# Fitting an antibody to dihydroneopterin aldolase

How can antibody loops cover a surface that mixes aromatic rings with positive charges? Rings offer broad faces for packing, while charged groups need water or a polar partner. This site on 7,8-dihydroneopterin aldolase from Bacteroidota presents both, spread over strands, helices and loops.

Target sequence: MENRITINDIRSYAFHGCMAEEEKTGAFFRTDVEMETDFRQAAENDDISGTVNYAAVYGIVQAEMKIRSRLIENVAYRIFVSIKKTFPQIKHLRIRVAKLNPPMDGNVGSAAVEIND

Starting antibody Fv: VH: QVQLQQPGAELVQPGTSVRLSCKASGYTITEYEMHWVKQRPGQGLEWIGEIYEQYDYTNYNEKFKTKATLTVDKSSSTAYMQLSSLTSEDSAVYYCTRFLFEQLSFDYWGQGTLVTVSA VL: DIQMTQSPASLSASVGETVTITCRASGNRRNYVAWYQQKQGKSPQLLVYNTNKLADGVPSRFSGSESGTQYSLKINSLQPEDFGSYYCQHFSGSELTFGSGTKLELK

Modelled complex:
């Protein structure tokens, strides 16, 4: 039995990328967050203080996405660090950041980075 | 068909609070951000803030952080904005509007509520 | 704090004329710009999104464009129903800002 909280399809418009055009013309991003934590007591007692506040996680993702990075890896890393710092009770954290319709040769639907611990 | 229904007018006294309603129909209110916009008579549009009920997320224009409070009641499909400590500068039309993220724009607007703050 | 400089503030024109309204965002980002029409006593209506995309049902006489750091709404061959106010809207990734507006009046 897995004790997971997931927040999928967080949508953002941001300016991440190495190209000069990317600094000026934004792109759409998708972020997915998966957190392993022991929320058994919170679930048993209907107590929000014993689990991870997913609204706070959403806010963290949006705040970090507003700060431009050249590399998608860097923004994913900043999100990962900020969530772990804010919720030290998380045992394992998975962050996936995808840039939709990236400016690349050929037809590419998305380019993504995933960070796990 | 998407509709945002707002009452036409509210007459209120200075120093009080008012809660403005915006009833959404034709879509699921929790799936889109709802935004609020102020327009004083003869003046332009001013963004107040947003609420994304699905994530219990609010974000406010700095100018309105202490003036406005946004909520959504999903059971009634109604968004609310409370304006506190009313002054004559709060007399305006207030619009609710739906944000369409893929277009970064407001595709449907309520008809607006005229708030008049008078002694 | 991003500001939209919109010009002209008011414009008088006749039916059949072509007019252009412009907007410039403060700062150096070339972001999405949307345009709205607001007729007297009514709520705003979306005309253009993503700088140059027409909203559904908007006549093709409306067009949006950009040049350098400036964004434009062009209305070809004005019709009686086109008079009213026009607003640009800018999204910088963190804030939404409206232009000051342009009142388009019948000459």
């Amino acid at each position: 039995m897995e004790n997971r909280i997931t927040i999928n399809d967080i949508r953002s418009y941001a300016f991440h990328g190495c190209m000069a055009e990317e600094e000026k013309t934004g792109a759409f991003f998708r972020t997915d967050v998966e957190m392993e934590t022991d929320f058994r007591q919170a679930a048993e007692n209907d107590d929000i203080s014993g689990t991870v506040n997913y609204a706070a996680v959403y806010g963290i993702v949006q705040a970090e996405m507003k700060i431009r990075s050249r590399l998608i890896e860097n923004v994913a890393y900043r999100i990962f660090v900020s969530i772990k710092k804010t919720f030290p009770q998380i045992k394992h954290l998975r962050i996936r950041v995808a840039k939709l319709n990236p400016p690349m040769d050929g037809n590419v639907g998305s380019a993504a980075v995933e960070i796990n611990d | 068909q998407v509709q945002l229904q707002q009452p036409g007018a509210e007459l209120v006294q200075p120093g009080t609070s008012v809660r403005l309603s915006c009833k959404a129909s034709g879509y699921t209110i929790t799936e889109y951000e709802m935004h609020w916009v102020k327009q004083r008579p003869g003046q332009g549009l001013e963004w107040i803030g947003e609420i994304y009920e699905q994530y219990d997320y609010t974000n406010y224009n700095e100018k309105f952080k202490t003036k406005a409070t946004l909520t959504v009641d999903k059971s009634s499909s109604t968004a609310y904005m409370q304006l506190s400590s009313l002054t004559s500068e709060d007399s305006a039309v207030y619009y609710c509007t739906r944000f369409l993220f893929e277009q970064l724009s407001f595709d449907y607007w309520g008809q607006g509520t005229l708030v008049t703050v008078s002694a | 704090d991003i500001q939209m400089t919109q010009s002209p503030a008011s414009l008088s024109a006749s039916v059949g004329e072509t007019v252009t309204i412009t907007c410039r965002a403060s700062g150096n980002r070339r972001n999405y710009v949307a345009w709205y029409q607001q007729k007297q006593g009514k709520s705003p209506q979306l005309l253009v999104y993503n700088t140059n995309k027409l909203a559904d049902g908007v006549p093709s006489r409306f067009s949006g464009s950009e040049s350098g750091t400036q964004y434009s709404l062009k209305i070809n061959s004005l019709q009686p129903e086109d008079f009213g106010s026009y607003y640009c809207q800018h999204f910088s990734g963190s804030e939404l800002t409206f232009g000051s507006g342009t009142k388009l009046e019948l000459k």

All structures and binding outcomes here are computed by prediction, and none is measured. Numbering runs sequentially along each chain, without an antibody numbering scheme. Residues marked heavy or light belong to the antibody, and all others to the target. Each variant is compared with its parent, the best design up to that point.

## Light Ser94Asp

Light Ser94, in CDR-L3, rests against the target's helical Lys66. Is the Ser94Asp variant worth pursuing for binding?

Not on its own, as predicted binding is about the same. Aspartate still packs against Lys66 but forms no salt bridge, so its charge apparently adds little here. The parent stays.

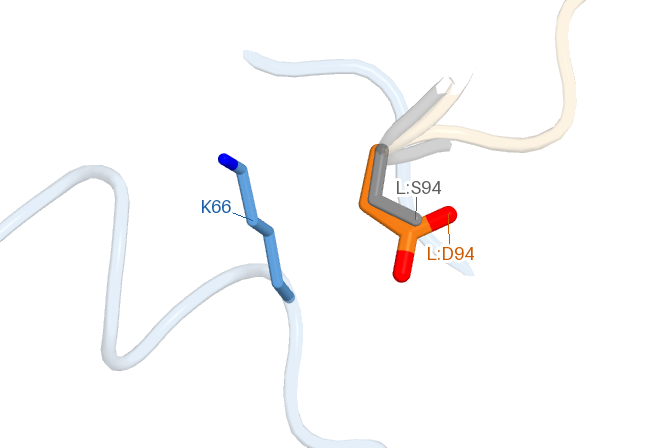
Light Ser94Asp beside Lys66, with the old side chain gray, the new one orange and target residues blue. The close-ups each come from a single predicted structure, whose polar contacts are dashed; the text counts only contacts that most of the models share.

## Heavy Phe101Pro

Heavy Phe101, in CDR-H3, lies across the strand residues Arg11, Ser12, Tyr13 and Phe28. If the binder carried Phe101Pro, would its binding get stronger?

No, it is predicted to weaken greatly, and no reliable pose emerges. Proline removes a broad aromatic face and constrains the backbone, either of which could undo this packing.

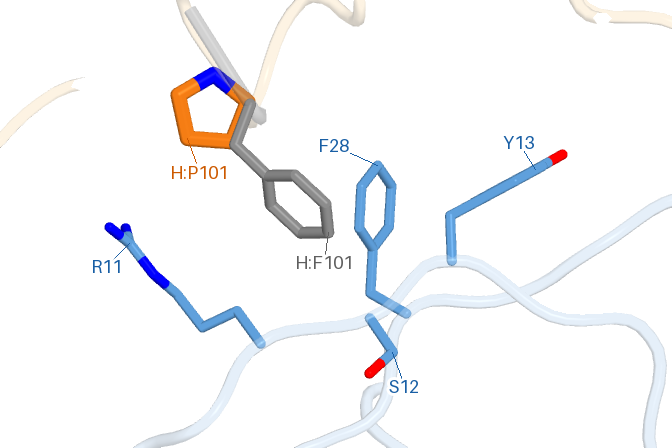
Heavy Phe101Pro laid onto the parent's pose, with Arg11, Ser12, Tyr13 and Phe28.

## Light Asn31Ile

Light Asn31, in CDR-L1, packs against Phe15 in a target loop. Would the Asn31Ile variant outcompete the parent for the target?

No, it is predicted to lose, and its placement is uncertain. A hydrophobic side chain might seem suited to phenylalanine, but isoleucine branches close to the backbone and may crowd the loop or restrict its shape.

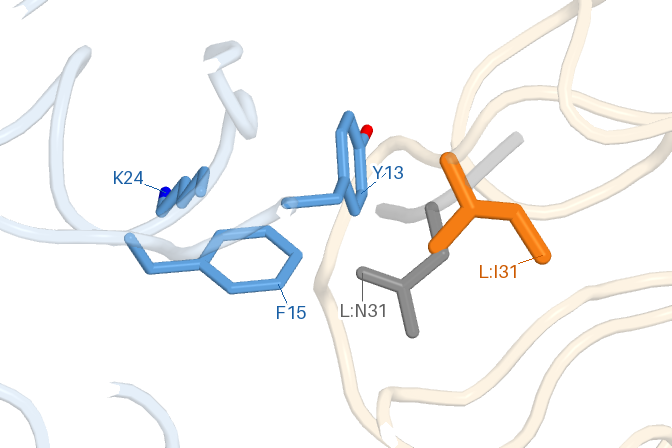
Light Asn31Ile with Tyr13, Phe15 and Lys24.

## Heavy Tyr55Trp

Heavy Tyr55, in CDR-H2, touches Ile7 on a strand and Tyr58 on a helix. Does Tyr55Trp leave binding intact?

No, it severely impairs modelled binding, leaving no dependable pose. Tryptophan is still aromatic, but its larger double ring may fit poorly between strand and helix, and it lacks tyrosine's hydroxyl.

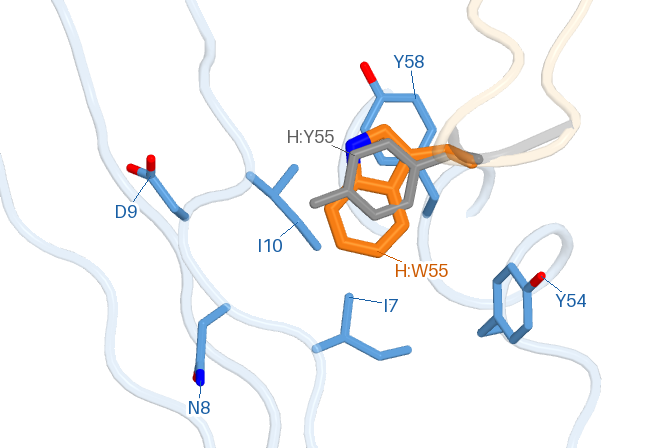
Heavy Tyr55Trp with nearby target residues including Ile7, Tyr54 and Tyr58.

## Heavy Phe101Met and light Tyr32His

Heavy Phe101 covers Arg11, Ser12, Tyr13 and Phe28, and light Tyr32, in CDR-L1, also packs on those last two rings. Is a variant with both Phe101Met and Tyr32His worth pursuing?

No, it is expected to bind worse, and it does not settle into a clear pose. Flexible methionine and the smaller, more polar histidine may cover the rings less well, though neither replacement can be blamed individually.

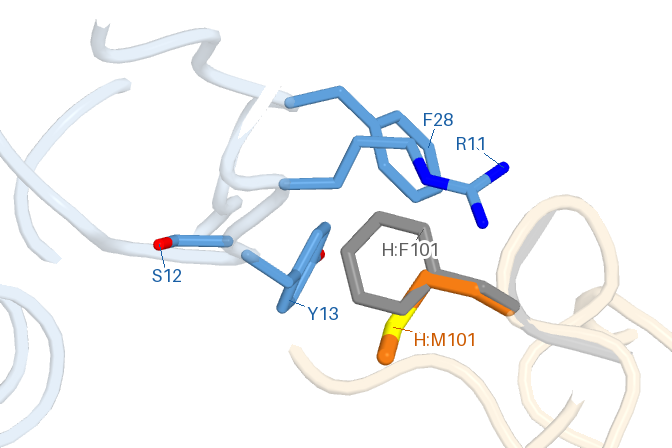
Heavy Phe101Met laid onto the parent's pose, with Arg11, Ser12, Tyr13 and Phe28.

## Light Ser92Asp

Light Ser92, in CDR-L3, only grazes Phe15. If the binder carried Ser92Asp, would it hold the target more strongly?

Yes, predicted binding gets stronger, and this variant becomes the parent. Aspartate is just as marginal a contact, while light Arg30 now sits near Lys24, a pairing of like charges. These contacts do not explain the gain, although added negative charge might suit a lysine-bearing surface.

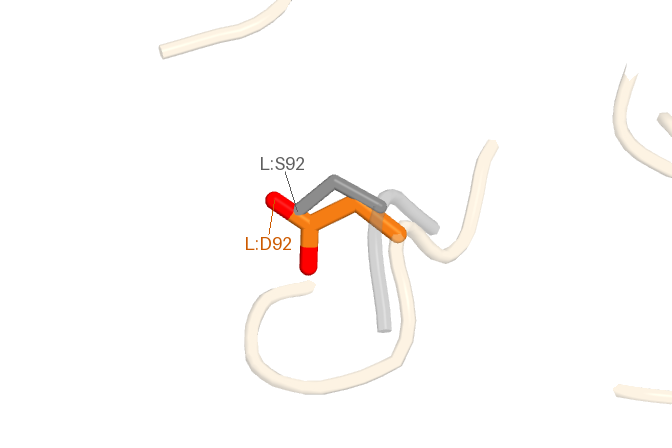
Light Ser92Asp, with no target residue close enough to be drawn.

## Heavy Tyr52Trp

Heavy Tyr52, in CDR-H2, packs against Tyr58. Would the Tyr52Trp variant outcompete the parent?

No, it is predicted to lose by a wide margin, with no trustworthy pose. The extra bulk may crowd Tyr58 or the neighboring rings of the antibody's own loop.

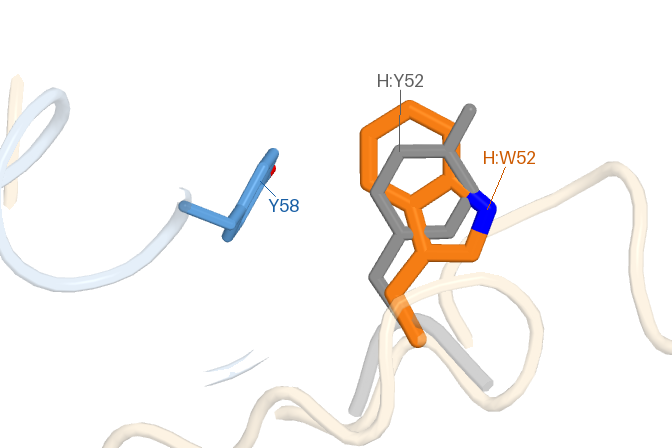
Heavy Tyr52Trp beside Tyr58.

## Heavy Phe101Leu and light Arg29Thr

Heavy Phe101 sits on the patch formed by Arg11, Ser12, Tyr13 and Phe28, while light Arg29, in CDR-L1, leans on Phe15. Do Phe101Leu and Arg29Thr together leave binding intact?

No, computed binding falls sharply, and the antibody cannot be placed with confidence. Leucine lacks a flat ring and threonine lacks arginine's reach, so either could be responsible. Still, every variant that gives up heavy Phe101 fares worse, which is consistent with a need for its ring.

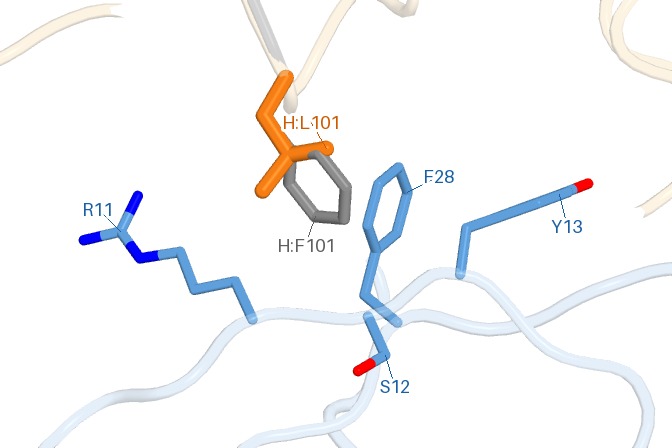
Heavy Phe101Leu laid onto the parent's pose, with Arg11, Ser12, Tyr13 and Phe28.

## Heavy Asp56Asn and light Phe91Gly

Heavy Asp56, in CDR-H2, brushes the target's Ala55, and light Phe91, in CDR-L3, packs on Tyr13. Is the variant combining Asp56Asn and Phe91Gly worth pursuing?

No, it binds worse in the prediction. Asparagine still brushes Ala55, but glycine makes no lasting target contact. Heavy Tyr57 also loses the packing on Gln62 and the hydrogen bond to Lys66 that it has in the parent, and light Arg30 moves away from Lys24. The missing ring is a plausible cause, but the lost negative charge may matter too.

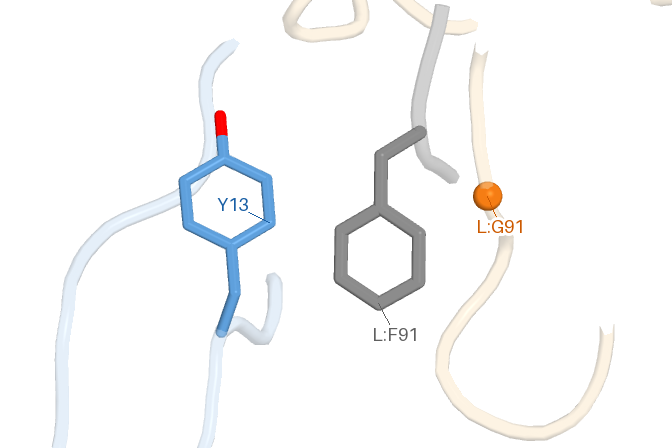
Light Phe91Gly beside Tyr13.

## Light Asn31Gly

In the parent, light Asn31 still rests on Phe15. If the binder carried Asn31Gly, would its binding get stronger?

No, it is expected to stay about the same, so the parent is kept. Glycine gives up the Phe15 packing and forms a backbone-to-backbone hydrogen bond with Lys24, perhaps an even trade. Taken with isoleucine, this suggests that room or backbone freedom matters more here than hydrophobic surface.

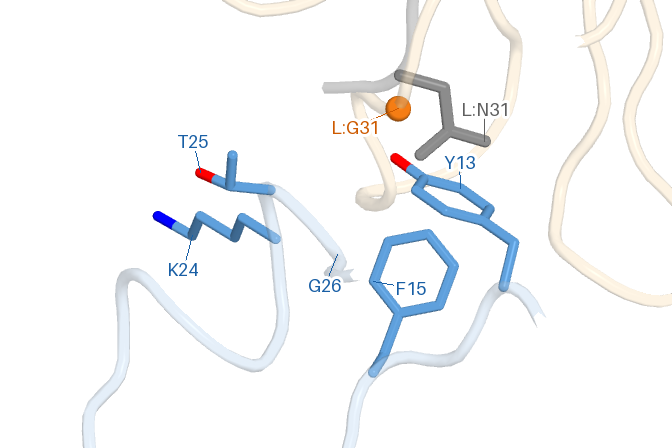
Light Asn31Gly with Tyr13, Phe15, Lys24, Thr25 and Gly26.

## Heavy Tyr52Glu and light Ser94Asp

Heavy Tyr52 contacts Tyr58, and light Ser94 contacts Lys66 farther along the same helix. Would a variant with Tyr52Glu and Ser94Asp outcompete the parent?

Yes, it is predicted to win, and both replacements are carried forward. Glutamate packs on Tyr58 and hydrogen-bonds to it, while aspartate now adds a salt bridge to its packing on Lys66. Heavy Tyr55 loses Ile7, and light Arg30 is no longer close to Lys24.

The new polar pairings plausibly account for the gain. Light Ser94Asp alone made little difference in an earlier parent, but glutamate is never tried alone, so it may act by itself or together with the aspartate.

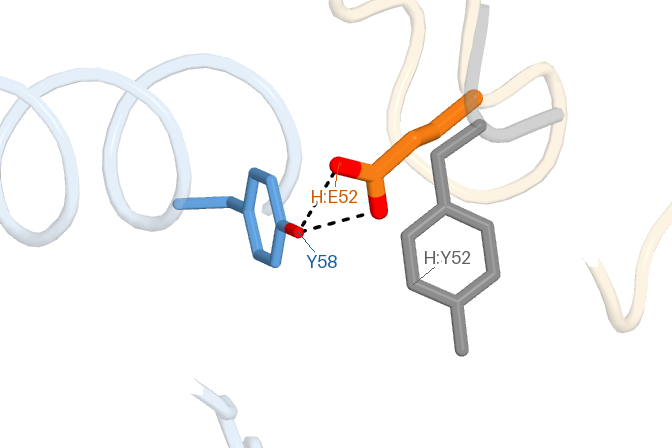
Heavy Tyr52Glu beside Tyr58.

## Heavy Tyr55Arg

Heavy Tyr55 now packs against the target's helical Tyr54 and Tyr58. Does Tyr55Arg leave binding intact?

No, predicted binding suffers badly, and no convincing pose remains. A flexible, positively charged side chain is probably a poor substitute for a ring here, especially with the target's Arg11 nearby.

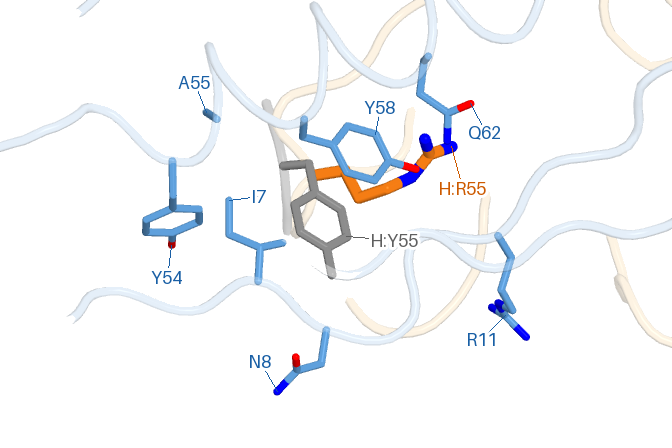
Heavy Tyr55Arg laid onto the parent's pose, with target residues including Arg11, Tyr54 and Tyr58.

## Heavy Glu53Pro

Heavy Glu53, in CDR-H2, has no consistent contact with the target. Is the Glu53Pro variant worth pursuing?

Not for binding, which is essentially unchanged in the model, so the parent stays. Proline makes no steady contact either. Heavy Tyr55 regains Ile7 while heavy Glu52 loses its hydrogen bond to Tyr58, and these shifts may cancel.

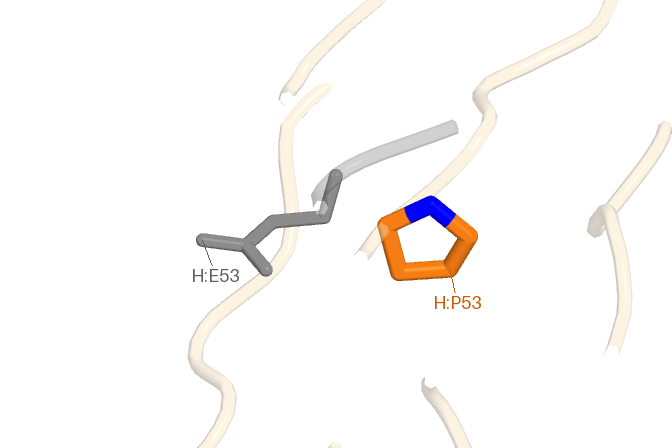
Heavy Glu53Pro, with no target residue near enough to show.

## Heavy Tyr55Met

The ring of heavy Tyr55 lies against Tyr54 and Tyr58. If the binder carried Tyr55Met, would its grip tighten?

No, it is predicted to weaken instead. Methionine touches both tyrosines and reaches Ile7 as well, but heavy Glu52 loses both its packing and its hydrogen bond with Tyr58. Since tryptophan and arginine also do worse, tyrosine's particular shape may both fit this spot and help position its neighbors.

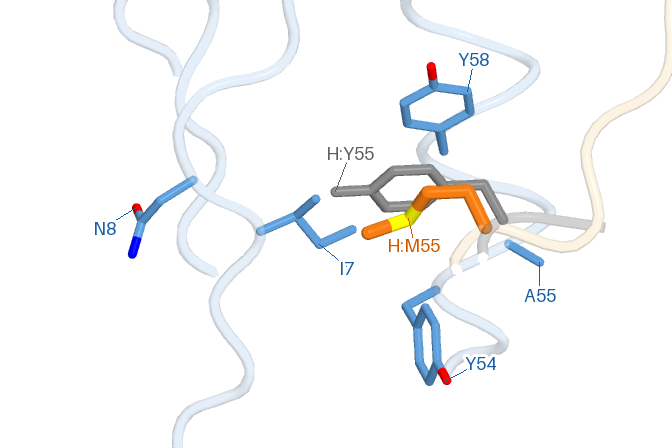
Heavy Tyr55Met with target residues including Ile7, Tyr54 and Tyr58.

## Heavy Tyr57Arg

Heavy Tyr57, in CDR-H2, lies along the helix over Tyr58, Gly59 and Gln62, and hydrogen-bonds to Lys66. Would the Tyr57Arg variant outcompete the parent?

No, it is expected to fall far behind. Arginine keeps only the Tyr58 contact. A flat ring probably suits the surface left open by Gly59, and tyrosine's hydroxyl can accept a hydrogen bond from lysine, whereas arginine would repel it.

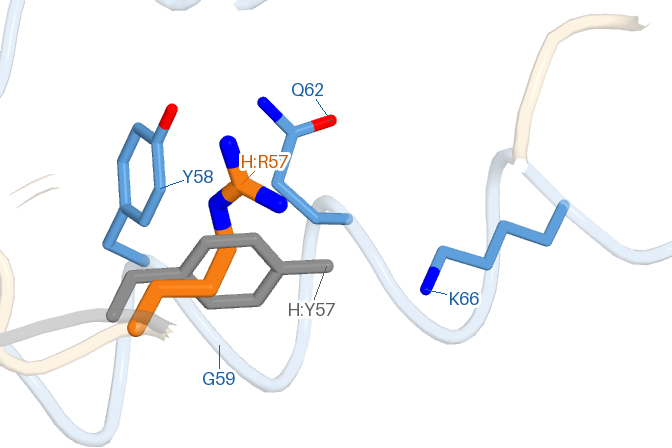
Heavy Tyr57Arg with Tyr58, Gly59, Gln62 and Lys66.

## Light Tyr32Pro

In the current parent, light Tyr32 packs on Tyr13. Does Tyr32Pro leave binding intact?

Yes, and it improves predicted binding, so the replacement is kept. Proline itself scarcely reaches Tyr13, but light Arg29 gains a hydrogen bond to the Glu23 backbone, and light Asn31 gains hydrogen bonds to Tyr13 and the Gly26 backbone. Proline may shape CDR-L1, or clear space, so that its neighbors meet the target better. Histidine, tried only alongside another replacement, need not do the same.

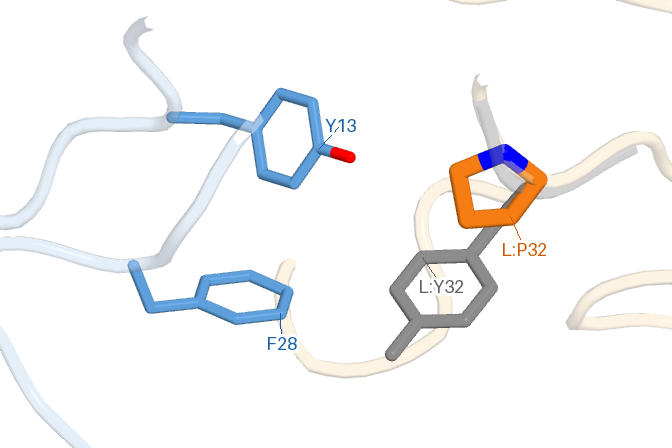
Light Tyr32Pro with Tyr13 and Phe28.

## What the target wants from a binder

The best design carries heavy Tyr52Glu with light Tyr32Pro, Ser92Asp and Ser94Asp. It is predicted to bind far better than the starting antibody, although its modelled interface is only moderately confident.

Final sequence: VH: QVQLQQPGAELVQPGTSVRLSCKASGYTITEYEMHWVKQRPGQGLEWIGEIEEQYDYTNYNEKFKTKATLTVDKSSSTAYMQLSSLTSEDSAVYYCTRFLFEQLSFDYWGQGTLVTVSA VL: DIQMTQSPASLSASVGETVTITCRASGNRRNPVAWYQQKQGKSPQLLVYNTNKLADGVPSRFSGSESGTQYSLKINSLQPEDFGSYYCQHFDGDELTFGSGTKLELK

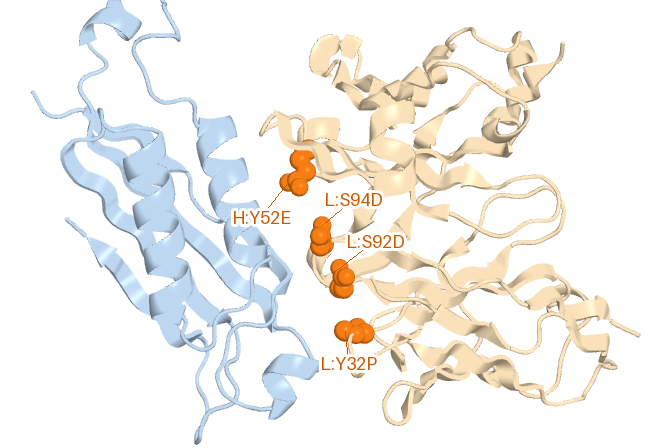
The whole final complex, with the target pale blue, the binder pale orange and side chains that differ from the start as orange spheres.

On the strands, the predictions favor aromatic cover, with heavy Phe101 across Arg11, Ser12, Tyr13 and Phe28 and, less certainly, light Phe91 on Tyr13. Heavy Leu104 adds packing on Tyr13 and Phe28, and heavy Glu102 forms a salt bridge with Arg11, though neither is varied.

Along the helix, they favor tyrosines at heavy 55 and 57, accompanied by the pair of heavy Glu52 at Tyr58 and light Asp94 at Lys66. Aspartate is also preferred at light 92, despite having little direct contact.

Around Phe15 and the stretch from Glu23 to Gly26, they favor proline at light 32, with light Arg29, Arg30 and Asn31 hydrogen-bonding to the target's backbone.

The predictions argue against tryptophan at heavy 52 or 55, arginine at heavy 55 or 57, methionine at heavy 55, isoleucine at light 31, and giving up the ring at heavy 101.